Redesigning a helical minibinder against a DUF397 domain, one variant at a time

The target is a DUF397 domain-containing protein from Nocardia; DUF stands for "domain of unknown function". The binder is a minibinder of 63 residues. Every structure and every outcome below is computed, not measured, and only experiments could confirm any of it.

Target sequence: MATTAGARSGDTGWFTSSRSNNGNQCVEVRFDGEAVLIRDSKYRRDPAADPAAEPVITVPAALWSDFLGALRAGRPHPGLGTEPTADGGMLLRHGTITLRYTAAEWQAFLAGVHDREFDRALAAPGR

Starting design: QRRRRRREADEEYARATINLIRLYYYQFLQRNAGGSEGAAEDLRALLAYIRSALRPLYDYLNQ

Structure prediction before any mutation:
């Protein structure tokens, strides 16, 4: 759990949609080898929150690419579940981890998905 | 030429938005086919999603 002191989430390999409101309320994504990590920027706004307990969804890059395609097609994805909430937000689930996003955060994320901002730019495997 | 590609991208976004609304509507129907418990909360979630998904399109079209 290496955390860069003073770095903003976008400055440490984490990024968000260009349509998010300055990174404080957003879906954050990081590419890490053949994995993709997803987290909620709101967790770190709480100074009492334990950094070691921050929920992070980790999925294979291929699963992430399939999920993005499913979102653009309006189809469910068996490995990354989505569920609207009565307060207007969205739950994102993988395994035992659930991330909760507000409507604004989720819609900014979807706009970025449509704009291909979250597509994994992969080096050719086995070059 | 760039304005044509932007219109096409916006149309694709709108279509994807409609498809996701359809997805969550079908999920609502499946979850509530037997009726009763949780239906009101599920309906609120569906309506809130529809509202939140259409607002970005409305704002774009009014720029």
């Amino acid at each position: 759990m290496a955390t860069t002191a003073g770095a903003r989430s976008g400055d440490t390999g984490w990024f968000t949609s260009s349509r998010s409101n300055n990174g404080n309320q957003c879906v954050e994504v990081r590419f890490d080898g053949e994995a993709v990590l997803i987290r909620d920027s709101k967790y770190r706004r709480d100074p009492a929150a334990d950094p070691a307990a921050e929920p992070v969804i980790t999925v294979p890059a291929a699963l992430w690419s399939d999920f993005l395609g499913a979102l653009r097609a309006g189809r469910p994805h068996p490995g990354l579940g989505t569920e609207p909430t009565a307060d207007g937000g969205m739950l994102l689930r993988h395994g035992t981890i659930t991330l909760r996003y507000t409507a604004a955060e989720w819609q900014a994320f979807l706009a970025g998905v449509h704009d291909r901002e979250f597509d994994r730019a992969l080096a050719a495997p086995g070059r | 030429q760039r304005r044509r590609r932007r219109r096409e991208a916006d149309e694709e976004y709108a279509r994807a938005t409609i498809n996701l609304i359809r997805l969550y509507y079908y999920q609502f129907l499946q979850r509530n086919a037997g009726g009763s418990e949780g239906a009101a909360e599920d309906l609120r979630a569906l309506l809130a999603y529809i509202r939140s998904a259409l607002r970005p399109l409305y704002d774009y079209l009014n720029q």

Two binder helices do most of the work in the starting model. On helix 1, A9 makes a backbone hydrogen bond to the target's H114, and E12 and Y13 sit against that same histidine. Further along, A16 rests on R72, N19 on A73, L20 on L71, G74 and L110, and L23 on G74, R75 and P76 of the target. Y24 hydrogen-bonds to T82 and lies over P84 and M90, while R31 forms a salt bridge with E83. Helix 2 adds A45 against P84 and T85, Y49 against P84 and M90, and P56 against Q107.

Each variant is built on the best design so far, called the baseline. If a variant ranks higher, it becomes the new baseline; otherwise its mutations are dropped.

1. The first variant carries E12→Y and Y49→K. In the baseline, E12 on helix 1 lies against H114 of the target, and Y49 on helix 2 covers P84 and M90. The pair ranks far lower than the baseline, which stays as it was. The model finds no trustworthy placement for this binder, so there are no new contacts to read. A likely factor is that lysine puts a charge where an aromatic ring had covered a proline and a methionine, though the two mutations can't be separated here.

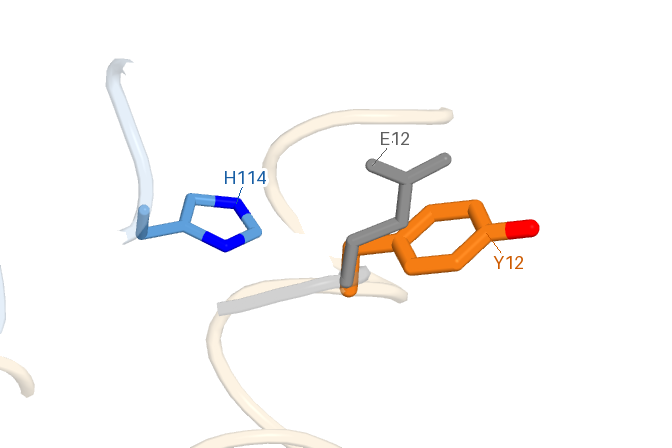
Close-up of E12→Y, laid onto the baseline's pose, near H114 of the target; the old side chain is gray, the new one orange and the target's residues blue. Here and below, any dashes link polar atoms that lie close in one sampled model; the description keeps to bonds found in a majority of the models.

2. Next comes S52→A, a single mutation on helix 2. S52 sits at the edge of the interface, with only glancing contact to the target's G88, A103 and Q107. The variant is predicted to bind about as well as the baseline, and the mutation is not kept. A52 still grazes A103 and Q107 but no longer reaches G88. Both side chains are small and do little here, which probably explains the near tie.

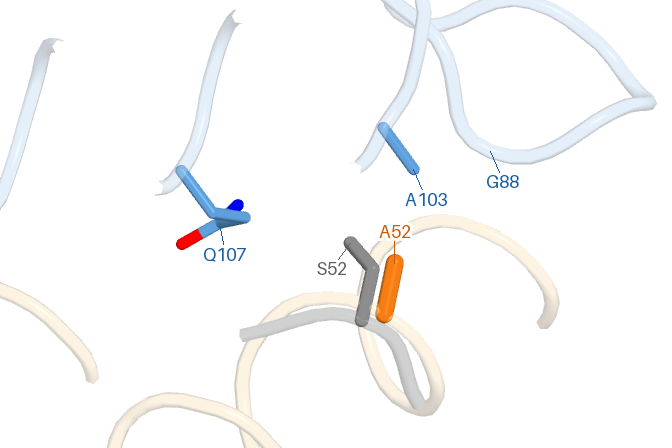
Close-up of S52→A with G88, A103 and Q107 of the target.

3. This variant combines A16→W and Y24→W, both on helix 1. The small A16 rests on R72 of the target; Y24 hydrogen-bonds to T82 and lies against T82, P84 and M90. Together the mutations are predicted to impair binding severely, and the baseline stands. No reliable pose emerges. Tryptophan is larger than either residue it replaces, so crowding is a plausible cause, but the model doesn't show which position suffers.

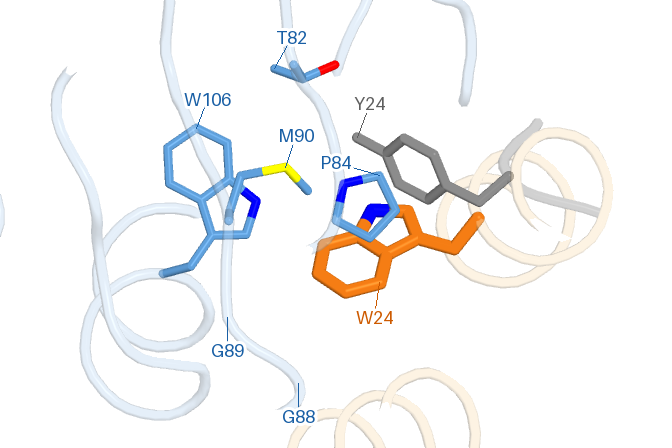
Close-up of Y24→W with T82, P84, G88, G89, M90 and W106 of the target.

4. Here L20→V is tested alone. L20, on helix 1, nestles against L71, G74 and L110 of the target. The variant ranks far lower, so leucine stays. The binder has no dependable placement in the model. Valine is just as greasy but shorter, which suggests that reach matters here as well as hydrophobicity.

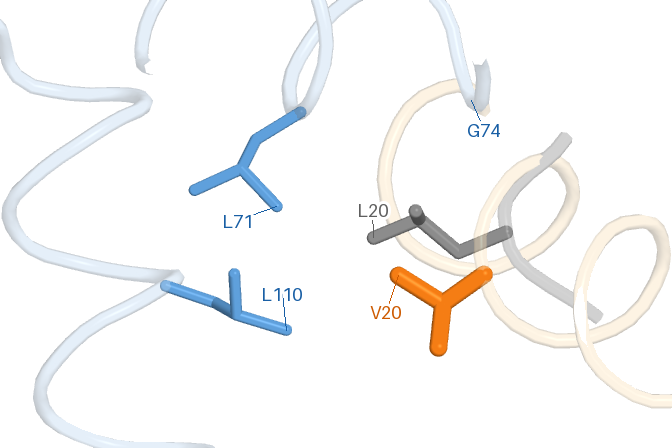
Close-up of L20→V, laid onto the baseline's pose, with L71, G74 and L110 of the target.

5. L20→A and Y49→G arrive together, one on each helix. As before, L20 meets L71, G74 and L110, while Y49 covers P84 and M90 of the target. The variant is predicted to destabilize the complex strongly, and the baseline is unchanged. Again the model can't place the binder with confidence. Both mutations strip away hydrophobic surface, which likely hurts, though their shares can't be told apart.

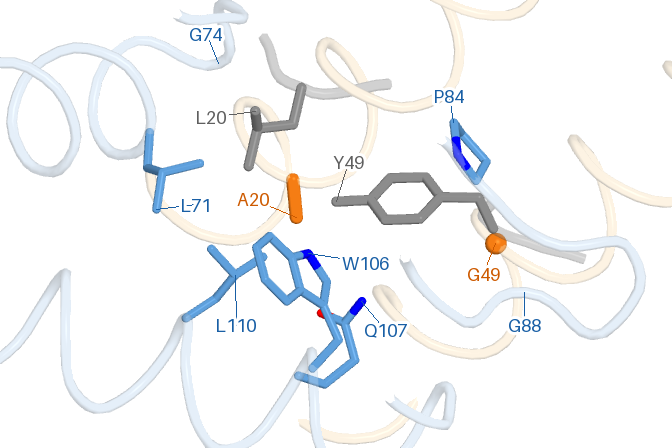
Close-up of Y49→G and L20→A with L71, G74, P84, G88, W106, Q107 and L110 of the target.

6. Three mutations come next: A9→R, L20→M and A53→S. A9 holds H114 through a backbone hydrogen bond, L20 touches L71, G74 and L110, and A53 on helix 2 only skims Q107 of the target. This variant ranks higher and becomes the new baseline. R9 now passes near H114, D115 and R116, M20 keeps its contact with G74, and S53 skims Q107 as before. Elsewhere, E12 gains a salt bridge with R116 and E41 touches A86. That new charge pairing may help, but nothing here isolates any one of the three mutations.

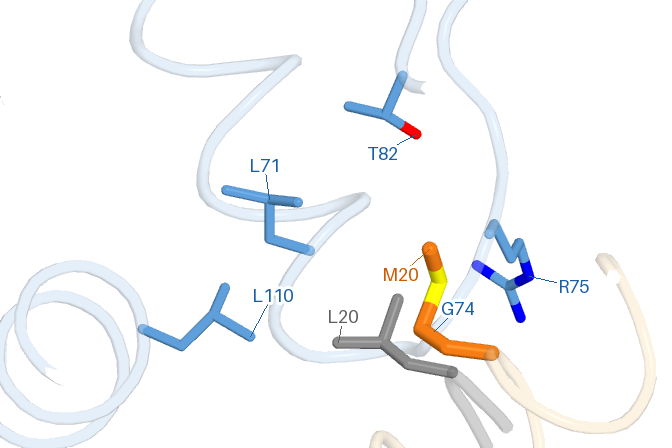
Close-up of L20→M with L71, G74, R75, T82 and L110 of the target.

7. The next variant joins R9→I and Y13→D on helix 1. R9 lies loosely near H114, D115 and R116 of the target, and Y13 rests on H114. The pair is predicted to impair binding severely, so both residues revert. No confident placement survives. Aspartate is small and charged where tyrosine offered a broad aromatic surface, a probable part of the loss, although R9→I may share the blame.

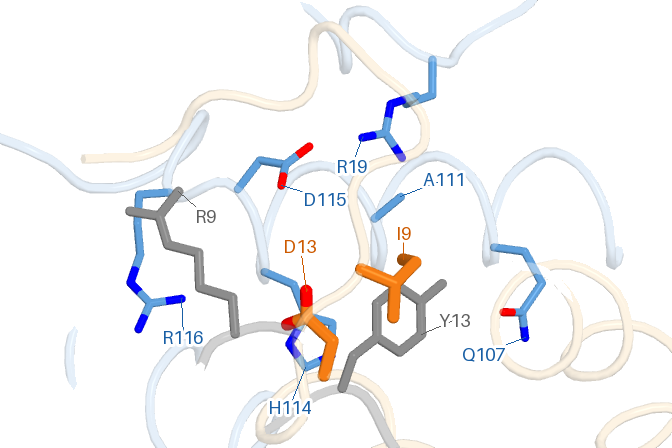
Close-up of Y13→D and R9→I, laid onto the baseline's pose, with R19, Q107, A111, H114, D115 and R116 of the target.

8. Now E12→Q, L23→M and Y60→F are tried at once. E12 is busy in this baseline: it touches R72 and H114, hydrogen-bonds to H114 and forms a salt bridge with R116. L23 sits on P76, and Y60 on helix 2 lightly meets R19 and D115 of the target. The variant ranks far lower and is set aside. The model offers no usable pose. Glutamine is close to glutamate in size but has no charge, so it can't form the salt bridge with R116; the other two mutations may matter too.

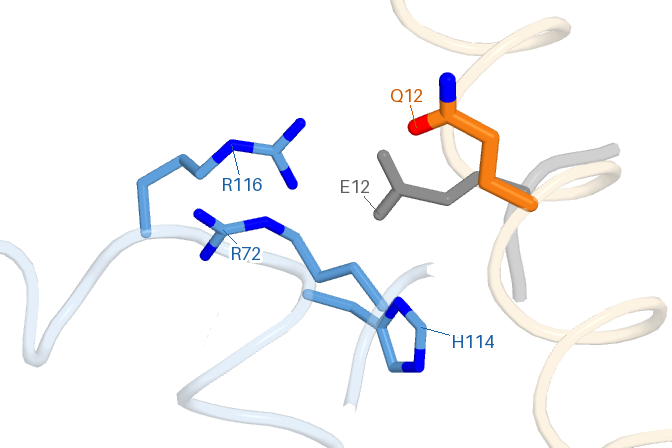
Close-up of E12→Q, laid onto the baseline's pose, with R72, H114 and R116 of the target.

9. E12→N tests that same position by itself, starting from the same E12 contacts with R72, H114 and R116 of the target. The single mutation is predicted to destabilize the complex strongly, and glutamate stays. This time there is a pose to inspect, and it has shifted. N12 lies against H114, with its side chain hydrogen-bonding to that residue's backbone and also to D115. R9 moves beside R19, another positive charge, while Y13 leaves H114, A16 leaves R72 and N19 loses its hydrogen bond to the backbone of A73. Asparagine is shorter and neutral, so losing the charge pairing with R116 is a likely reason.

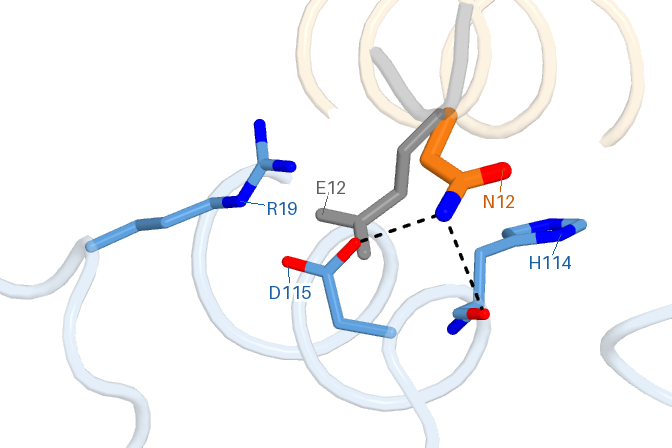
Close-up of E12→N, with the old binder laid onto the new pose, beside R19, H114 and D115 of the target.

10. This variant brings R9→H on helix 1 and A48→L on helix 2. R9 remains loosely placed by H114, D115 and R116, and A48 grazes T85, A86 and G88 of the target. It ranks far lower, leaving the baseline in place. No pose can be trusted. Leucine is bulkier than alanine and may not fit at position 48, but the change at R9 could equally be responsible.

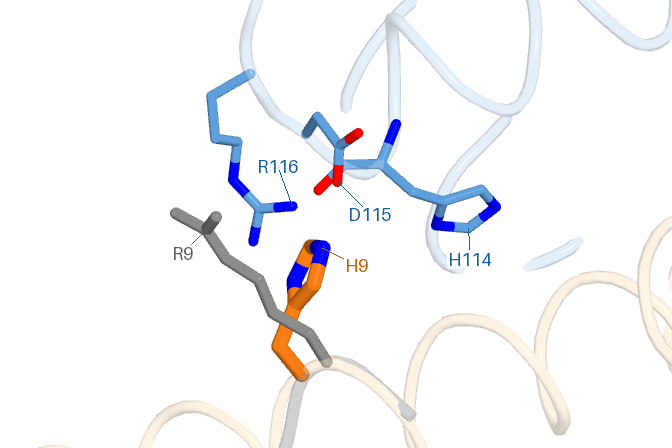
Close-up of R9→H, laid onto the baseline's pose, with H114, D115 and R116 of the target.

11. L23→F is paired with S52→A, which returns on a newer background. L23 sits on P76 of the target, and S52 has its slight contacts with G88, A103 and Q107. The variant is predicted to improve binding and becomes the new baseline. F23 keeps the contact with P76, A52 still grazes A103 and Q107, and M20 now also reaches R75. Since S52→A alone made little difference earlier, the larger, aromatic F23 is the likelier contributor, though it was not tested alone.

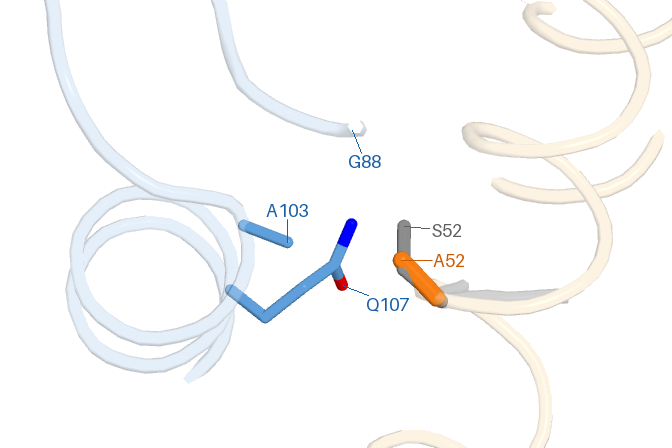
Close-up of S52→A with G88, A103 and Q107 of the target.

12. Position 52 is tested again, now with A52→Y alone. A52 is a small residue on helix 2 that grazes A103 and Q107 of the target. The variant ranks far lower, and alanine stays. The model no longer settles on a placement. Tyrosine is much larger than alanine, so the likely problem is a lack of room.

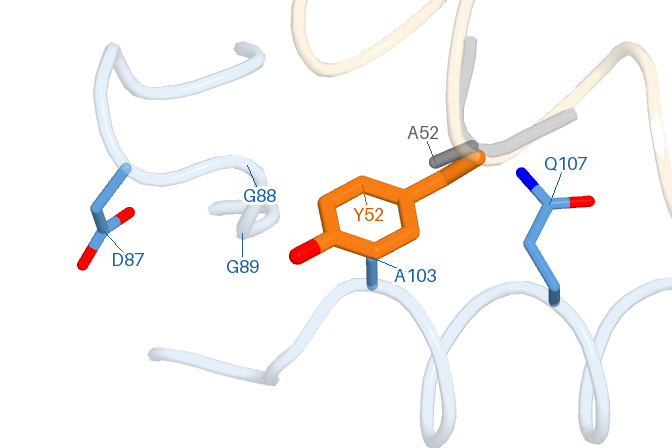
Close-up of A52→Y, laid onto the baseline's pose, with D87, G88, G89, A103 and Q107 of the target.

13. M20→N, R31→K and A52→M come as a set. M20 touches G74 and R75, R31 forms a salt bridge with E83, and A52 grazes A103 and Q107 of the target. Together they are predicted to impair binding, less drastically than many of the losses so far, and none is kept. N20 holds on to G74 but not R75, K31 has no lasting contact with the target, and M52 gains a firmer one with A103. The lost salt bridge may contribute, but the three effects can't be untangled.

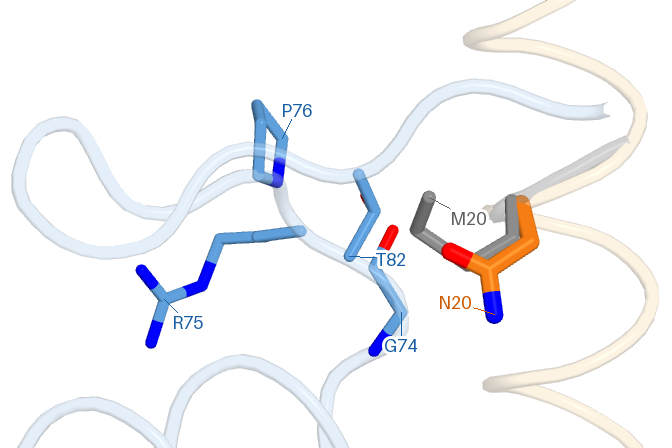
Close-up of M20→N with G74, R75, P76 and T82 of the target.

14. R6→K swaps one positive residue for another near the start of helix 1, where R6 has no steady contact with the target. The variant ranks higher and becomes the new baseline. K6 doesn't touch the target either. The one gain listed is remote: Y60 now rests on A111. The contacts don't explain how a change at position 6 would bring that about, so the reason stays open.

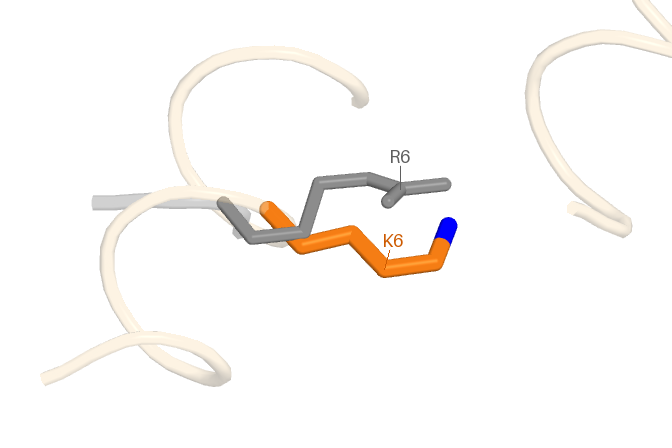
Close-up of R6→K, where no target residue is close enough to be drawn.

15. Three positions change here: R9→L, A45→Y and Y60→Q. R9 lies against D115 with the like charge of R116 nearby, A45 on helix 2 touches T85, and Y60 meets R19, A111 and D115 of the target, with a hydrogen bond to D115. The variant is predicted to destabilize the complex strongly, and the baseline holds. There is no confident pose to examine. Leucine can't offer D115 a positive charge, one plausible cost among three.

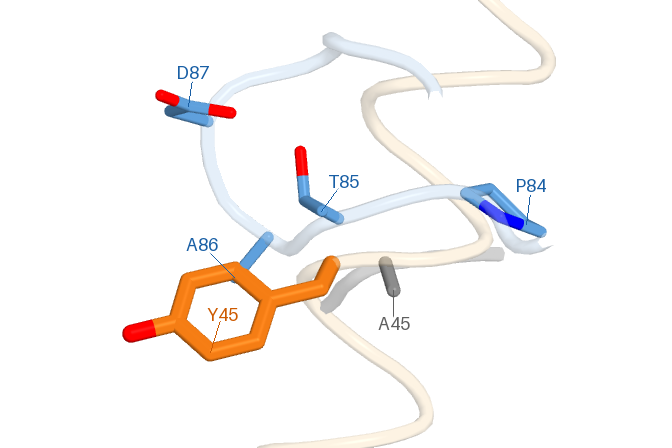
Close-up of A45→Y, laid onto the baseline's pose, with P84, T85, A86 and D87 of the target.

16. A45→S examines one of those positions alone. A45 is small and sits against T85 of the target. The variant ranks level with the baseline, and alanine is retained. S45 keeps the T85 contact and its side chain adds a hydrogen bond to the backbone of A86. That extra bond brings no clear predicted benefit; the contacts don't say why.

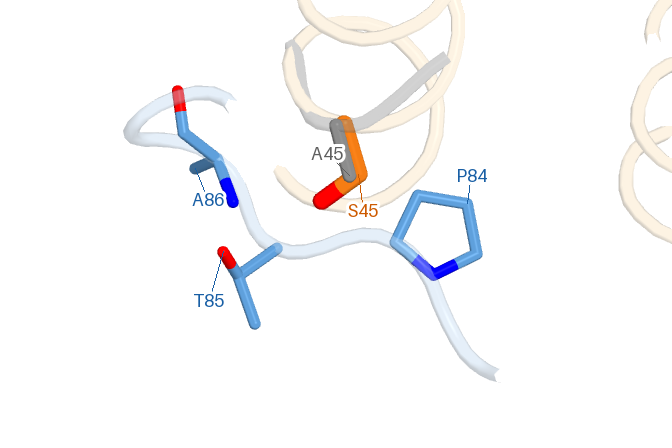
Close-up of A45→S with P84, T85 and A86 of the target.

17. Y13→R, F23→Y and Y49→V change three aromatic residues together. Y13 lies against A111 and H114, F23 against P76, and Y49 against P84 and M90 of the target. The variant ranks far lower and is dropped. The model gives no dependable placement. Two of the three mutations remove an aromatic ring, which probably costs contact surface, but the individual effects are hidden.

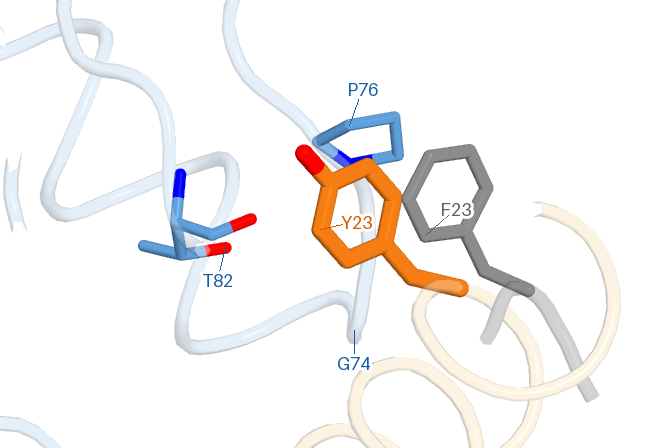
Close-up of F23→Y, laid onto the baseline's pose, with G74, P76 and T82 of the target.

18. Y13→F removes only a hydroxyl group from the tyrosine that rests on A111 and H114 of the target. It is predicted to impair binding severely, so tyrosine stays. F13 still meets H114 but trades A111 for L110. Around it, E12 loses its salt bridge with R116, Y60 leaves D115, and R9 is no longer close to R116. The hydroxyl evidently matters in the model, though no direct hydrogen bond from it is seen in the baseline.

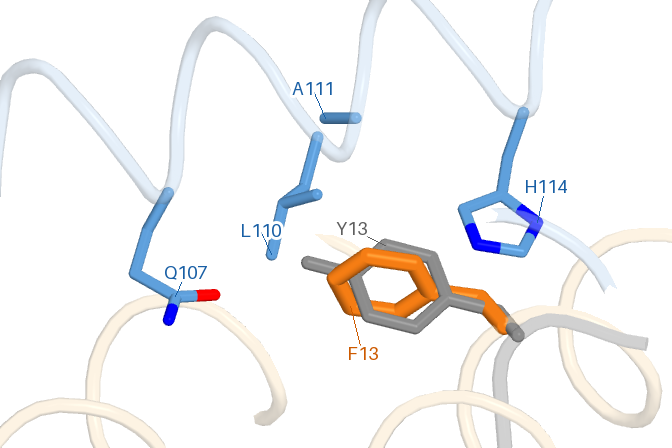
Close-up of Y13→F with Q107, L110, A111 and H114 of the target.

19. Y49→Q isolates a position that has so far changed only in company. Y49, on helix 2, covers P84 and M90 of the target. The variant ranks far lower, and the baseline is unchanged. No reliable pose remains. Glutamine is polar and has no aromatic ring, so it is probably a poor cover for a proline and a methionine.

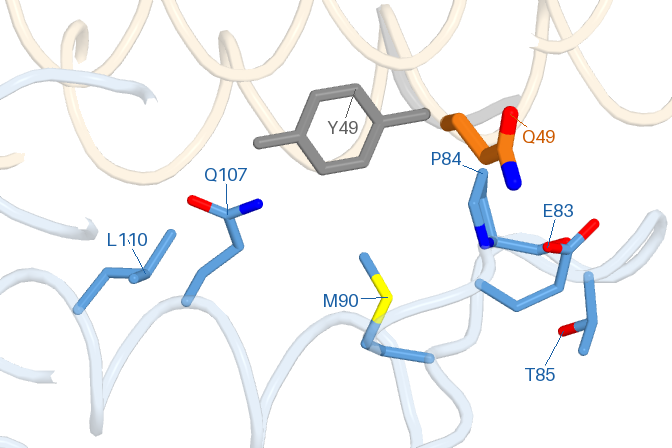
Close-up of Y49→Q, laid onto the baseline's pose, with E83, P84, T85, M90, Q107 and L110 of the target.

The best design overall is therefore the baseline set by R6→K. It also carries A9→R, L20→M, L23→F, S52→A and A53→S, and it ranks far higher than the starting design.

Final design: QRRRRKRERDEEYARATINMIRFYYYQFLQRNAGGSEGAAEDLRALLAYIRASLRPLYDYLNQ

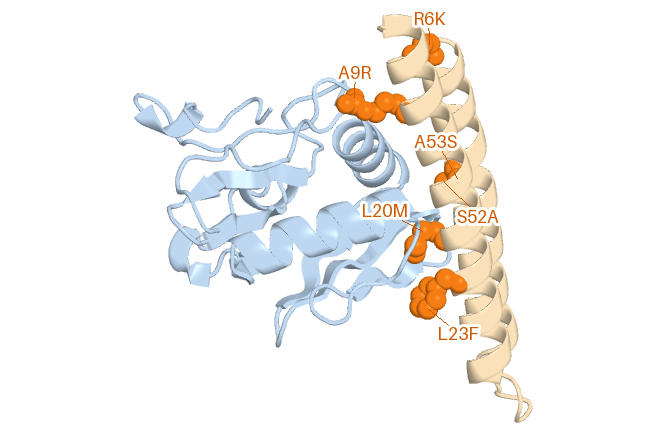
The whole final complex, with the target pale blue, the binder pale orange and the side chains that differ from the start shown as orange spheres.

What this target wants from a binder

The predictions favor a negative charge at binder position 12, where E12 can pair with R116 and stay close to H114. Asparagine fails there alone, and tyrosine and glutamine fail in company. Next to it, position 13 favors tyrosine itself: even phenylalanine is predicted to be much worse. Position 9 sits well with arginine, beside the target's D115, but every test there came with other mutations, so that lesson is tentative.

Along the middle of helix 1, position 20 favors a long hydrophobic side chain near G74. Leucine and methionine both serve, while valine alone is predicted to be far worse. Position 23 seems to suit phenylalanine against P76, with the doubt that its partner mutation leaves. Y24 and R31, which engage T82, P84, M90 and E83 of the target, are best kept, although their replacements were never tested alone.

On helix 2, position 49 wants an aromatic ring over P84 and M90; glutamine fails alone, and lysine, glycine and valine fail in combinations. Positions 45 and 52 favor small residues: alanine and serine are nearly interchangeable, and tyrosine at 52 is predicted to be very costly. Y60, near R19, A111 and D115, is also worth keeping, on less certain evidence.

What to avoid, then, is bulk where the helix sits close to the target, polar or shortened side chains over its greasy patches, and loss of the negative charge facing R116. The gain from R6→K is a reminder that contacts alone don't account for every prediction.